The target is an acyl carrier protein from Actinomycetes.

Target sequence: MSTQLTLDELKEFLARAVGEDESVDLDGDVLDTNLMDLGFDSLAIIDTTSRLERHFKIKIPESAAADIETPRHLLDLVNQQVALAGSTV

Starting nanobody, numbered sequentially along the chain: EVQLLESGGGEVQPGGSLRLSCAASGFTGTFIFMSWYRQAPGKQREWVSTIGSLGLSAYAESVKGRFTISRDNAKNTLYLQMSSLRAEDTAVYYCAATASREYTEGPSDEGFYDYWGQGTLVTVKP

Predicted complex (target, then binder):
């Protein structure tokens, strides 16, 4: 569980935040594309973040989560928190 | 060439406070993690605290509640505010940094960091 979240894994989490009748194009290099431009609203980003918190057994401060704009930002936030949680031991 | 330079060390009485700084030069970008380590005479260097580029931080249990790590991205500078200092806090304090996003090791492992400062001495008088 201290392994890094990969972009491919993040894409899977993001894809689950939209309904089956919606399609979002996550193919290619979307790392720095704004999540809302990719089709994810604030609720989808919050839902994805909460599922990542449960999966990795971490807590992301609400103030840090409010600034999530891109997949890179979310990826970095999760991976930094996972790494830091491993350091507290 | 990337250089880390610590400052702010000195002598202090038990219960006193000091603020350490670490200025980075020669780096264009943002370090992903910056950390403080310390080494007391005759002991192995030990992790003290880490702060990430997004403001998340962690502390060794021995310093929780007494030390506060922070960073100023505009000045590319790392800080450690130390309070309630004790004799066992006497050590050379080192700044360390990495720009790597590949976190196969944790921030408390010395091999994680690409850059190290020369250290600043903190002495807490008996």
């Amino acid at each position: 569980m201290s392994t890094q979240l990969t972009l491919d894994e993040l894409k899977e989490f993001l894809a689950r935040a939209v309904g089956e009748d919606e399609s979002v194009d996550l193919d290619g290099d979307v790392l720095d594309t704004n999540l809302m431009d990719l089709g994810f609203d604030s609720l989808a980003i919050i839902d994805t973040t909460s599922r990542l918190e449960r999966h990795f057994k971490i807590k992301i401060p609400e103030s840090a989560a409010a600034d999530i704009e891109t997949p890179r930002h979310l990826l970095d936030l999760v991976n930094q928190q996972v790494a830091l949680a491993g350091s507290t031991v | 060439e990337v250089q880390l330079l610590e400052s702010g060390g000195g002598e202090v009485q038990p219960g006193g406070s000091l603020r350490l700084s670490c200025a980075a030069s020669g780096f264009t970008g943002t370090f992903i993690f910056m950390s403080w380590y310390r080494q007391a005479p005759g002991k192995q260097r030990e992790w003290v605290s880490t702060i990430g580029s997004l403001g998340l931080s962690a502390y060794a249990e021995s310093v929780k509640g007494r030390f506060t790590i922070s960073r100023d991205n505009a000045k590319n500078t790392l800080y450690l505010q130390m309070s309630s200092l004790r004799a066992e806090d006497t050590a050379v304090y080192y700044c360390a940094a990495t720009a790597s996003r590949e976190y196969t090791e944790g921030p408390s492992d010395e091999g994680f960091y690409d850059y190290w400062g020369q250290g600043t001495l903190v002495t807490v008088k008996p």

All structures and outcomes here are computed predictions, not measurements.

## Trial 1: S53N

The binder's Ser53, in CDR2, makes side-chain and backbone hydrogen bonds with target Gln80. Is the S53N variant a weaker or stronger partner?

Prediction: Stronger, it appears, and it becomes the current lead. Asn53 keeps only the side-chain bond, and binder Ile32 eases away from Gln80. The longer amide may meet the glutamine at a better angle, though the contacts alone do not explain the gain.

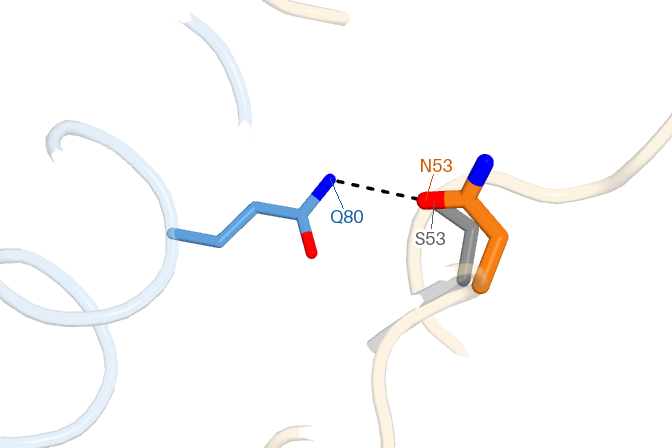
S53N beside target Gln80, with the old side chain gray, the new one orange and target residues blue. These views use one predicted model apiece and draw its polar contacts as dashes; the description keeps to bonds found in a majority of the models.

## Trial 2: I32D

In CDR1, Ile32 now only grazes target Gln80. Does I32D leave binding better or worse than in the current lead?

Prediction: Worse, so isoleucine stays. Asp32 is just as marginal a contact, although binder Leu54 settles against Gln80. A charge at the interface rim may lose some of its surrounding water without finding a partner.

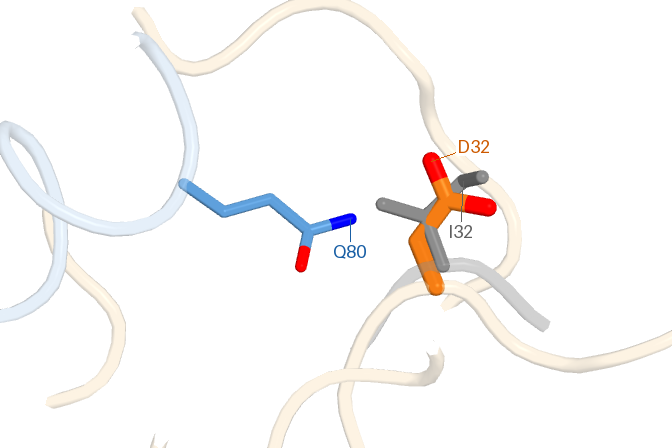
I32D near target Gln80.

## Trial 3: E102D

The binder's Glu102, in CDR3, brushes target Gln4. Is E102D expected to enhance affinity, reduce it or be neutral?

Prediction: Neutral, and the mutation is not kept. Asp102 has the same faint contact. With the charge preserved and little to reach for, side-chain length seems unimportant here.

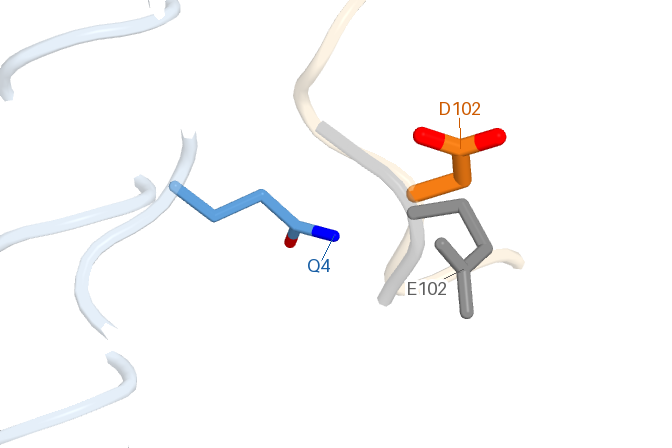
E102D near target Gln4.

## Trial 4: N53T

The binder's Asn53 hydrogen-bonds to target Gln80. Could you say whether N53T is a favourable change for binding?

Prediction: No, unfavourable, and asparagine remains. Thr53 bonds to Gln80 and restores the backbone bond seen with serine, so extra hydrogen bonds need not mean a better design. Its short, branched side chain may suit the site less well than an amide.

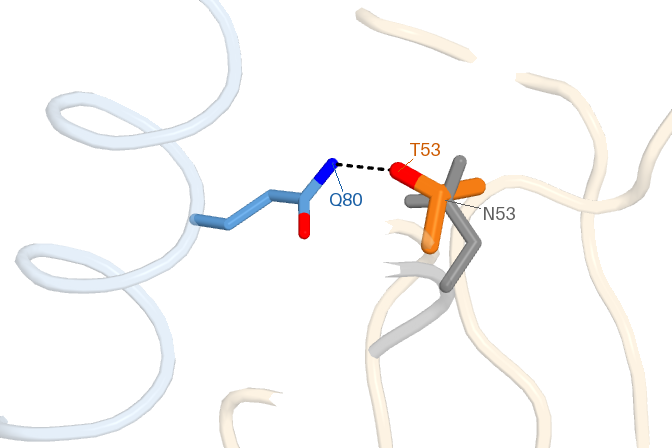
N53T beside target Gln80.

## Trial 5: F33T

The ring of Phe33, in CDR1, rests on Gln80, Ala83 and Leu84 of a target helix. Is binding better after F33T, or not?

Prediction: No, it is far worse, and the current lead stands. The variant cannot be placed reliably on the target, so its contacts are unknown. Threonine is probably too small and polar to replace a ring covering this largely nonpolar patch.

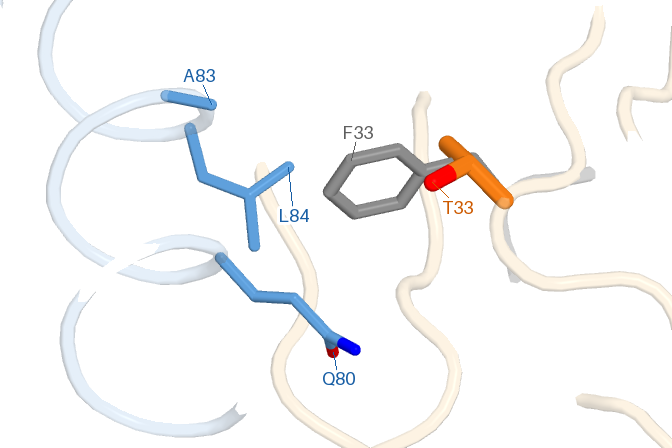
F33T laid onto the earlier design's pose, with target Gln80, Ala83 and Leu84.

## Trial 6: Y103K

Tyr103, in CDR3, lies against target Gln4, Asn79, Gln80 and Ala83, and has a backbone hydrogen bond with Gln4. Should I prioritize Y103K when choosing binders to make?

Prediction: No, modelled binding falls, and tyrosine stays. Lys103 merely skims Gln4, while binder Leu54 gains contact with Gln80. A thin, flexible chain apparently cannot span the target's N-terminal loop and helix as the broad ring does.

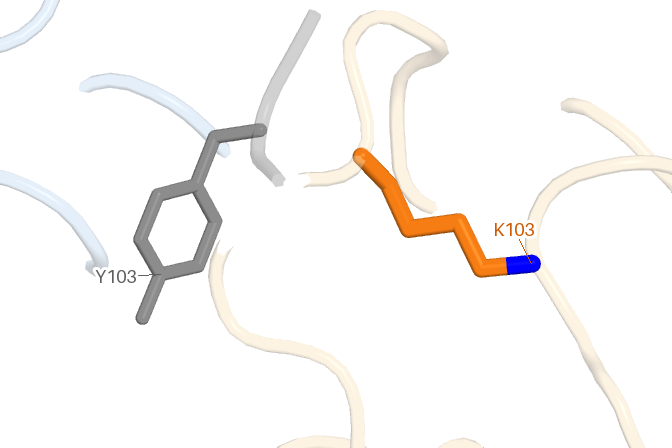
Y103K, with the old binder laid onto the new pose and no target residue close enough to draw.

## Trial 7: G106L

Gly106, in CDR3, makes only glancing contact with target Ser87. Does G106L give a weaker or stronger partner?

Prediction: Stronger, it seems, and G106L joins S53N in the current lead. Leu106 sits against target Gly86, while binder Tyr103 loses its packing against Gln80. A glycine leaves the helix backbone exposed, and leucine plausibly covers that surface. It may also make the binder's loop less flexible.

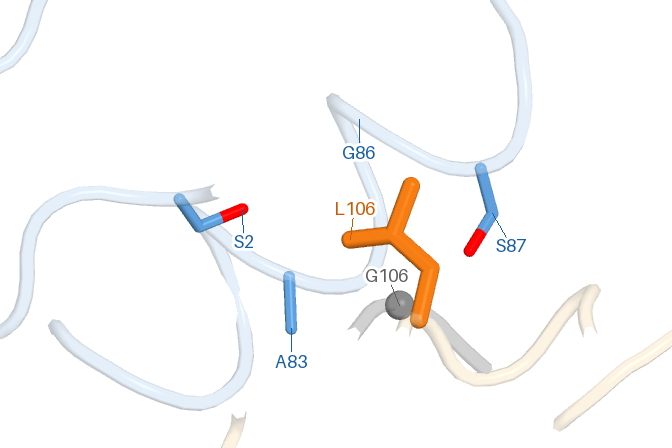
G106L with target Ser2, Ala83, Gly86 and Ser87.

## Trial 8: N53I

The amide of binder Asn53 is hydrogen-bonded to target Gln80. Can you tell me whether the N53I variant holds the target better or worse than the current lead does?

Prediction: Far worse, so Asn53 is retained. Ile53 has only a backbone bond with Gln80, since its side chain cannot form hydrogen bonds. Isoleucine branches close to the backbone like threonine, and probably combines an awkward shape with the loss of a polar partner for the glutamine.

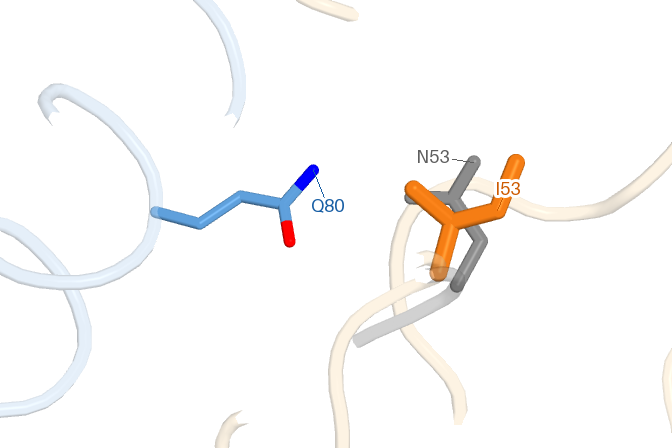
N53I beside target Gln80.

## Trial 9: E105I+F112L

Neither Glu105 nor Phe112, both in CDR3, has a lasting contact with the target. How would you classify the expected effect of E105I+F112L on affinity?

Prediction: Affinity-enhancing, and both mutations enter the current lead. The new residues also lack stable target contacts, but binder Tyr103 gains hydrogen bonds to target Asp76 and Gln80 and lies against Gln80 again. The effect looks indirect, perhaps through the shape of CDR3, and cannot be credited to either mutation alone.

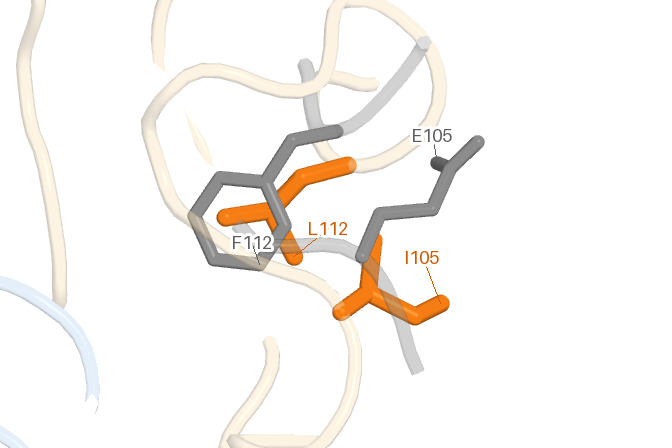
E105I+F112L, with no target residue near enough to draw.

## Trial 10: S57K+S108Y

Ser57, in CDR2, grazes target Leu84, while Ser108, in CDR3, rests on target Ser87 and shares a backbone hydrogen bond with it. Would S57K+S108Y be favourable for binding?

Prediction: No, unfavourable, and neither is kept. Lys57 remains peripheral. Tyr108 touches Ser87 without the hydrogen bond, and binder Trp47 loses contact with target Thr88. The bulky ring may unsettle this end of the interface, but the lysine could also contribute.

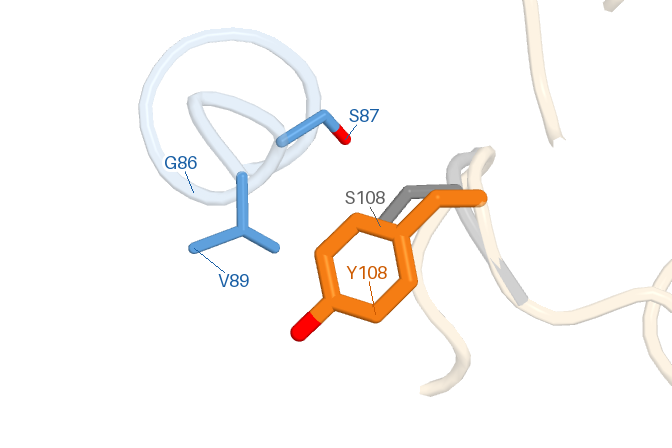
S108Y with target Gly86, Ser87 and Val89.

## Trial 11: I105G+L106G

The binder's Ile105 has no persistent target contact, while its Leu106 now covers target Ala83 and Gly86. Is binding better after I105G+L106G?

Prediction: No, it is far worse, and the current lead is unchanged. Gly105 finds no partner and Gly106 only brushes target Ser87. Binder Tyr103 gains contact with Ala83 but loses its packing against target Gln4 and its bond to Asp76, and binder Trp47 parts from Thr88. Adjacent glycines probably loosen the loop as well as removing nonpolar surface.

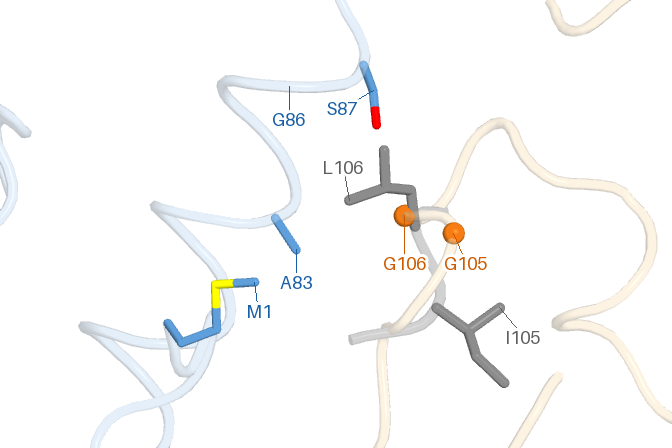
I105G+L106G with target Met1, Ala83, Gly86 and Ser87.

## Trial 12: A58W

The small Ala58, in CDR2, sits against target Leu84. Does A58W deserve priority?

Prediction: No, computed binding falls sharply, and alanine stays. Trp58 reaches target Leu84, Ala85 and Thr88, but binder Arg101 loses its backbone hydrogen bond with target Gln4. The large ring may act as a wedge, adding local contact while disturbing the fit elsewhere.

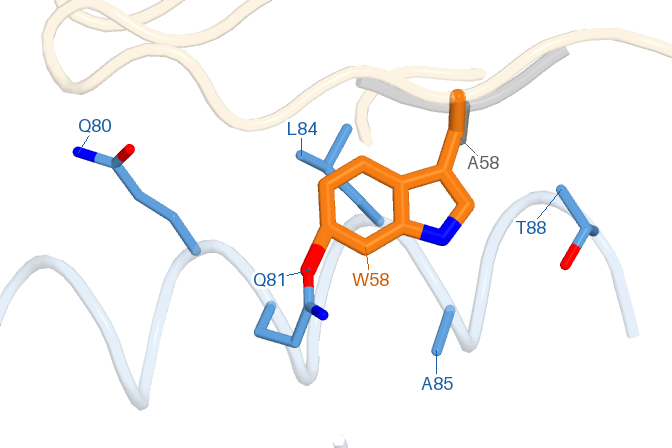
A58W with target Gln80, Gln81, Leu84, Ala85 and Thr88.

## Trial 13: L106G

The binder's Leu106 lies over target Ala83 and Gly86. Does L106G alone make a weaker or stronger partner?

Prediction: Weaker, it appears, so leucine remains. Gly106 has no stable target contact, and binder Trp47 loses Thr88, although binder Pro107 gains Ser87. This supports a role for leucine in covering the helix. The drop is smaller than in trial 11, suggesting that glycine at 105 adds a cost there.

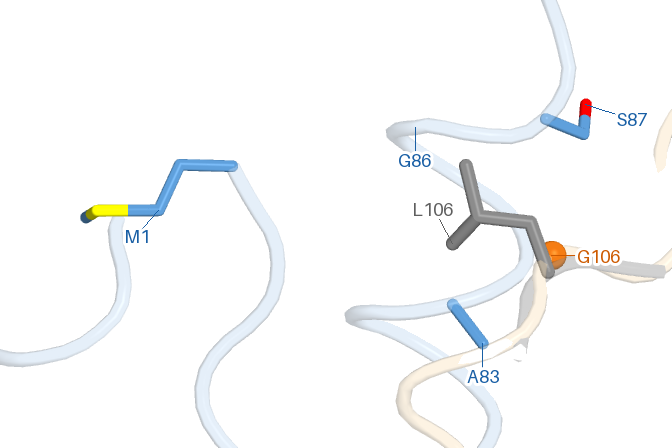
L106G with target Met1, Ala83, Gly86 and Ser87.

## Trial 14: L54F

Leu54, in CDR2, nestles against target His73, Asp76 and Leu77. Does L54F leave binding better or worse?

Prediction: Neither; binding looks about equal, and leucine is kept. Phe54 meets the same residues, while binder Leu56 gains target Ala64 and loses Gln80. The site seems to have room for a ring without rewarding it.

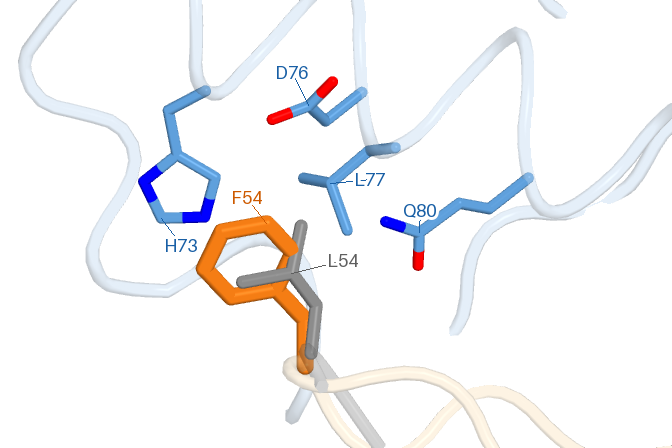
L54F with target His73, Asp76, Leu77 and Gln80.

## Trial 15: Y103S

The binder's Tyr103 now contacts target Gln4, Asn79 and Gln80 and hydrogen-bonds to Asp76 and Gln80. Is Y103S expected to be affinity-enhancing, affinity-reducing or neutral?

Prediction: Affinity-reducing, and it is set aside. Ser103 only skims target Ser2 and Gln4. Serine keeps a hydroxyl but apparently cannot carry it to the helix. Together with the lysine result, this suggests that tyrosine's ring and reach both matter.

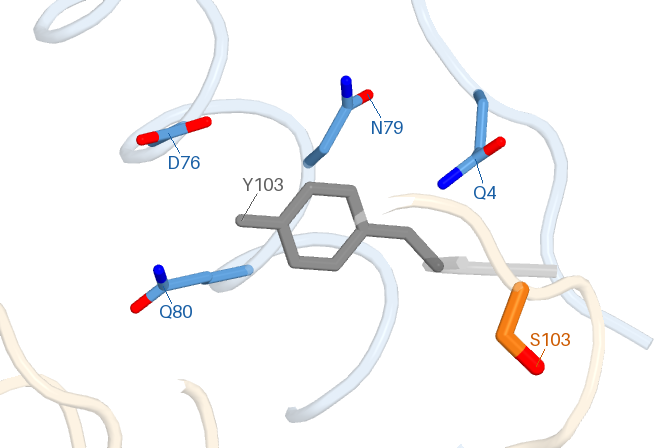
Y103S with target Gln4, Asp76, Asn79 and Gln80.

## Trial 16: L54W

Leu54 of the binder still rests on target His73, Asp76 and Leu77. Could you say whether L54W favours binding?

Prediction: It is neither favourable nor harmful, so the current lead stands. Trp54 lies against His73 and Leu77 and hydrogen-bonds to Asp76, while binder Arg101 presses against target Arg72. The new bond may merely replace one to water, or be offset by the nearness of those positive charges.

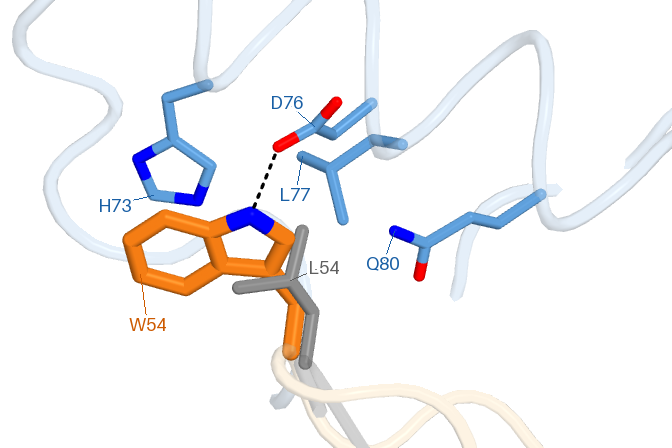
L54W with target His73, Asp76, Leu77 and Gln80.

## Trial 17: S57V

The binder's Ser57 sits at the fringe of target Leu84. Is binding better after S57V, or not?

Prediction: Not better; it is about unchanged, and serine stays. Val57 also makes only slight contact, so its nonpolar surface probably goes unused. This tolerance hints that S108Y is the costlier mutation in trial 10, though valine does not test lysine's charge.

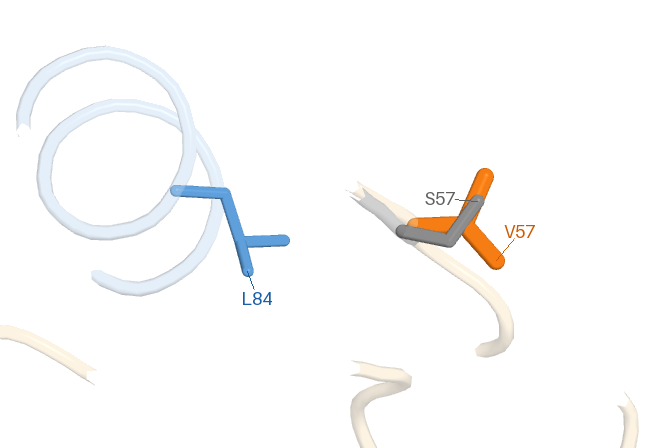
S57V near target Leu84.

## Trial 18: R101Q

Arg101, in CDR3, lies against target Asp76 in a salt bridge and has a backbone hydrogen bond with Gln4, but is close to the target's positive Arg72. Should I prioritize R101Q?

Prediction: No, expected binding falls, and arginine is retained. Gln101 holds no lasting target contact, though binder Leu54 gains one with Gln80. The links to Asp76 and Gln4 seem to outweigh any repulsion from Arg72.

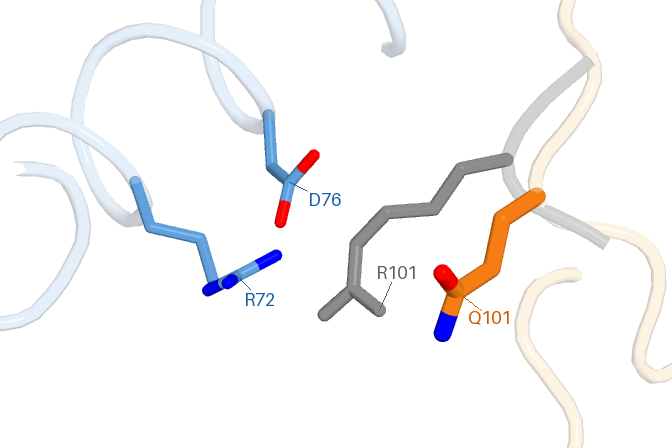
R101Q with target Arg72 and Asp76.

## What does this target want from a binder?

The best design overall carries S53N+E105I+G106L+F112L. It is predicted to bind far better than the starting nanobody, with a confidently modelled interface.

Final sequence: EVQLLESGGGEVQPGGSLRLSCAASGFTGTFIFMSWYRQAPGKQREWVSTIGNLGLSAYAESVKGRFTISRDNAKNTLYLQMSSLRAEDTAVYYCAATASREYTILPSDEGLYDYWGQGTLVTVKP

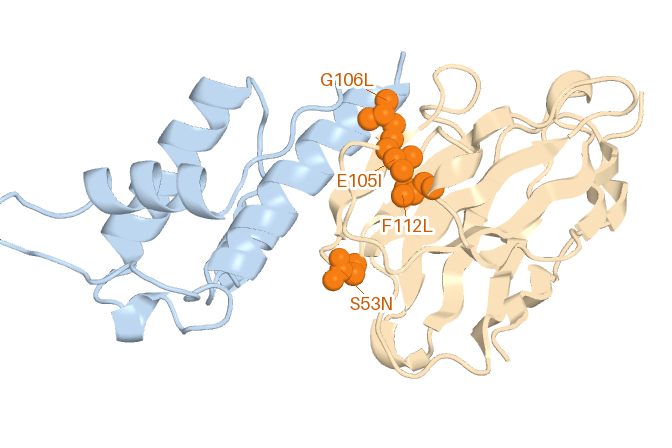
The final complex, with the target pale blue, the binder pale orange and side chains that differ from the start as orange spheres.

The predictions favour a binder that follows the target's helical face from His73 to Thr88. For the polar stretch, they favour binder Asn53 bonding to Gln80, Arg101 pairing with Asp76, and Tyr103 reaching both while touching Gln4.

Around target Ala83, Leu84 and Gly86, they favour nonpolar side chains of fitting size: the binder's aromatic Phe33, small Ala58 and aliphatic Leu106. Binder Trp47, Thr50, Leu56, Pro107 and Ser108 complete the interface, though none is tested alone. Ile105 and Leu112 help as a pair, probably by shaping CDR3. Binder position 54 accepts larger aromatic residues and position 57 accepts valine, without predicted gain.

The predictions argue against shrinking binder residues 33 or 103, lysine at 103, threonine or isoleucine at 53, aspartate at 32, a bulky ring at 58 and loss of the arginine at 101. They also disfavour S57K+S108Y and glycine at 106, especially with another glycine at 105.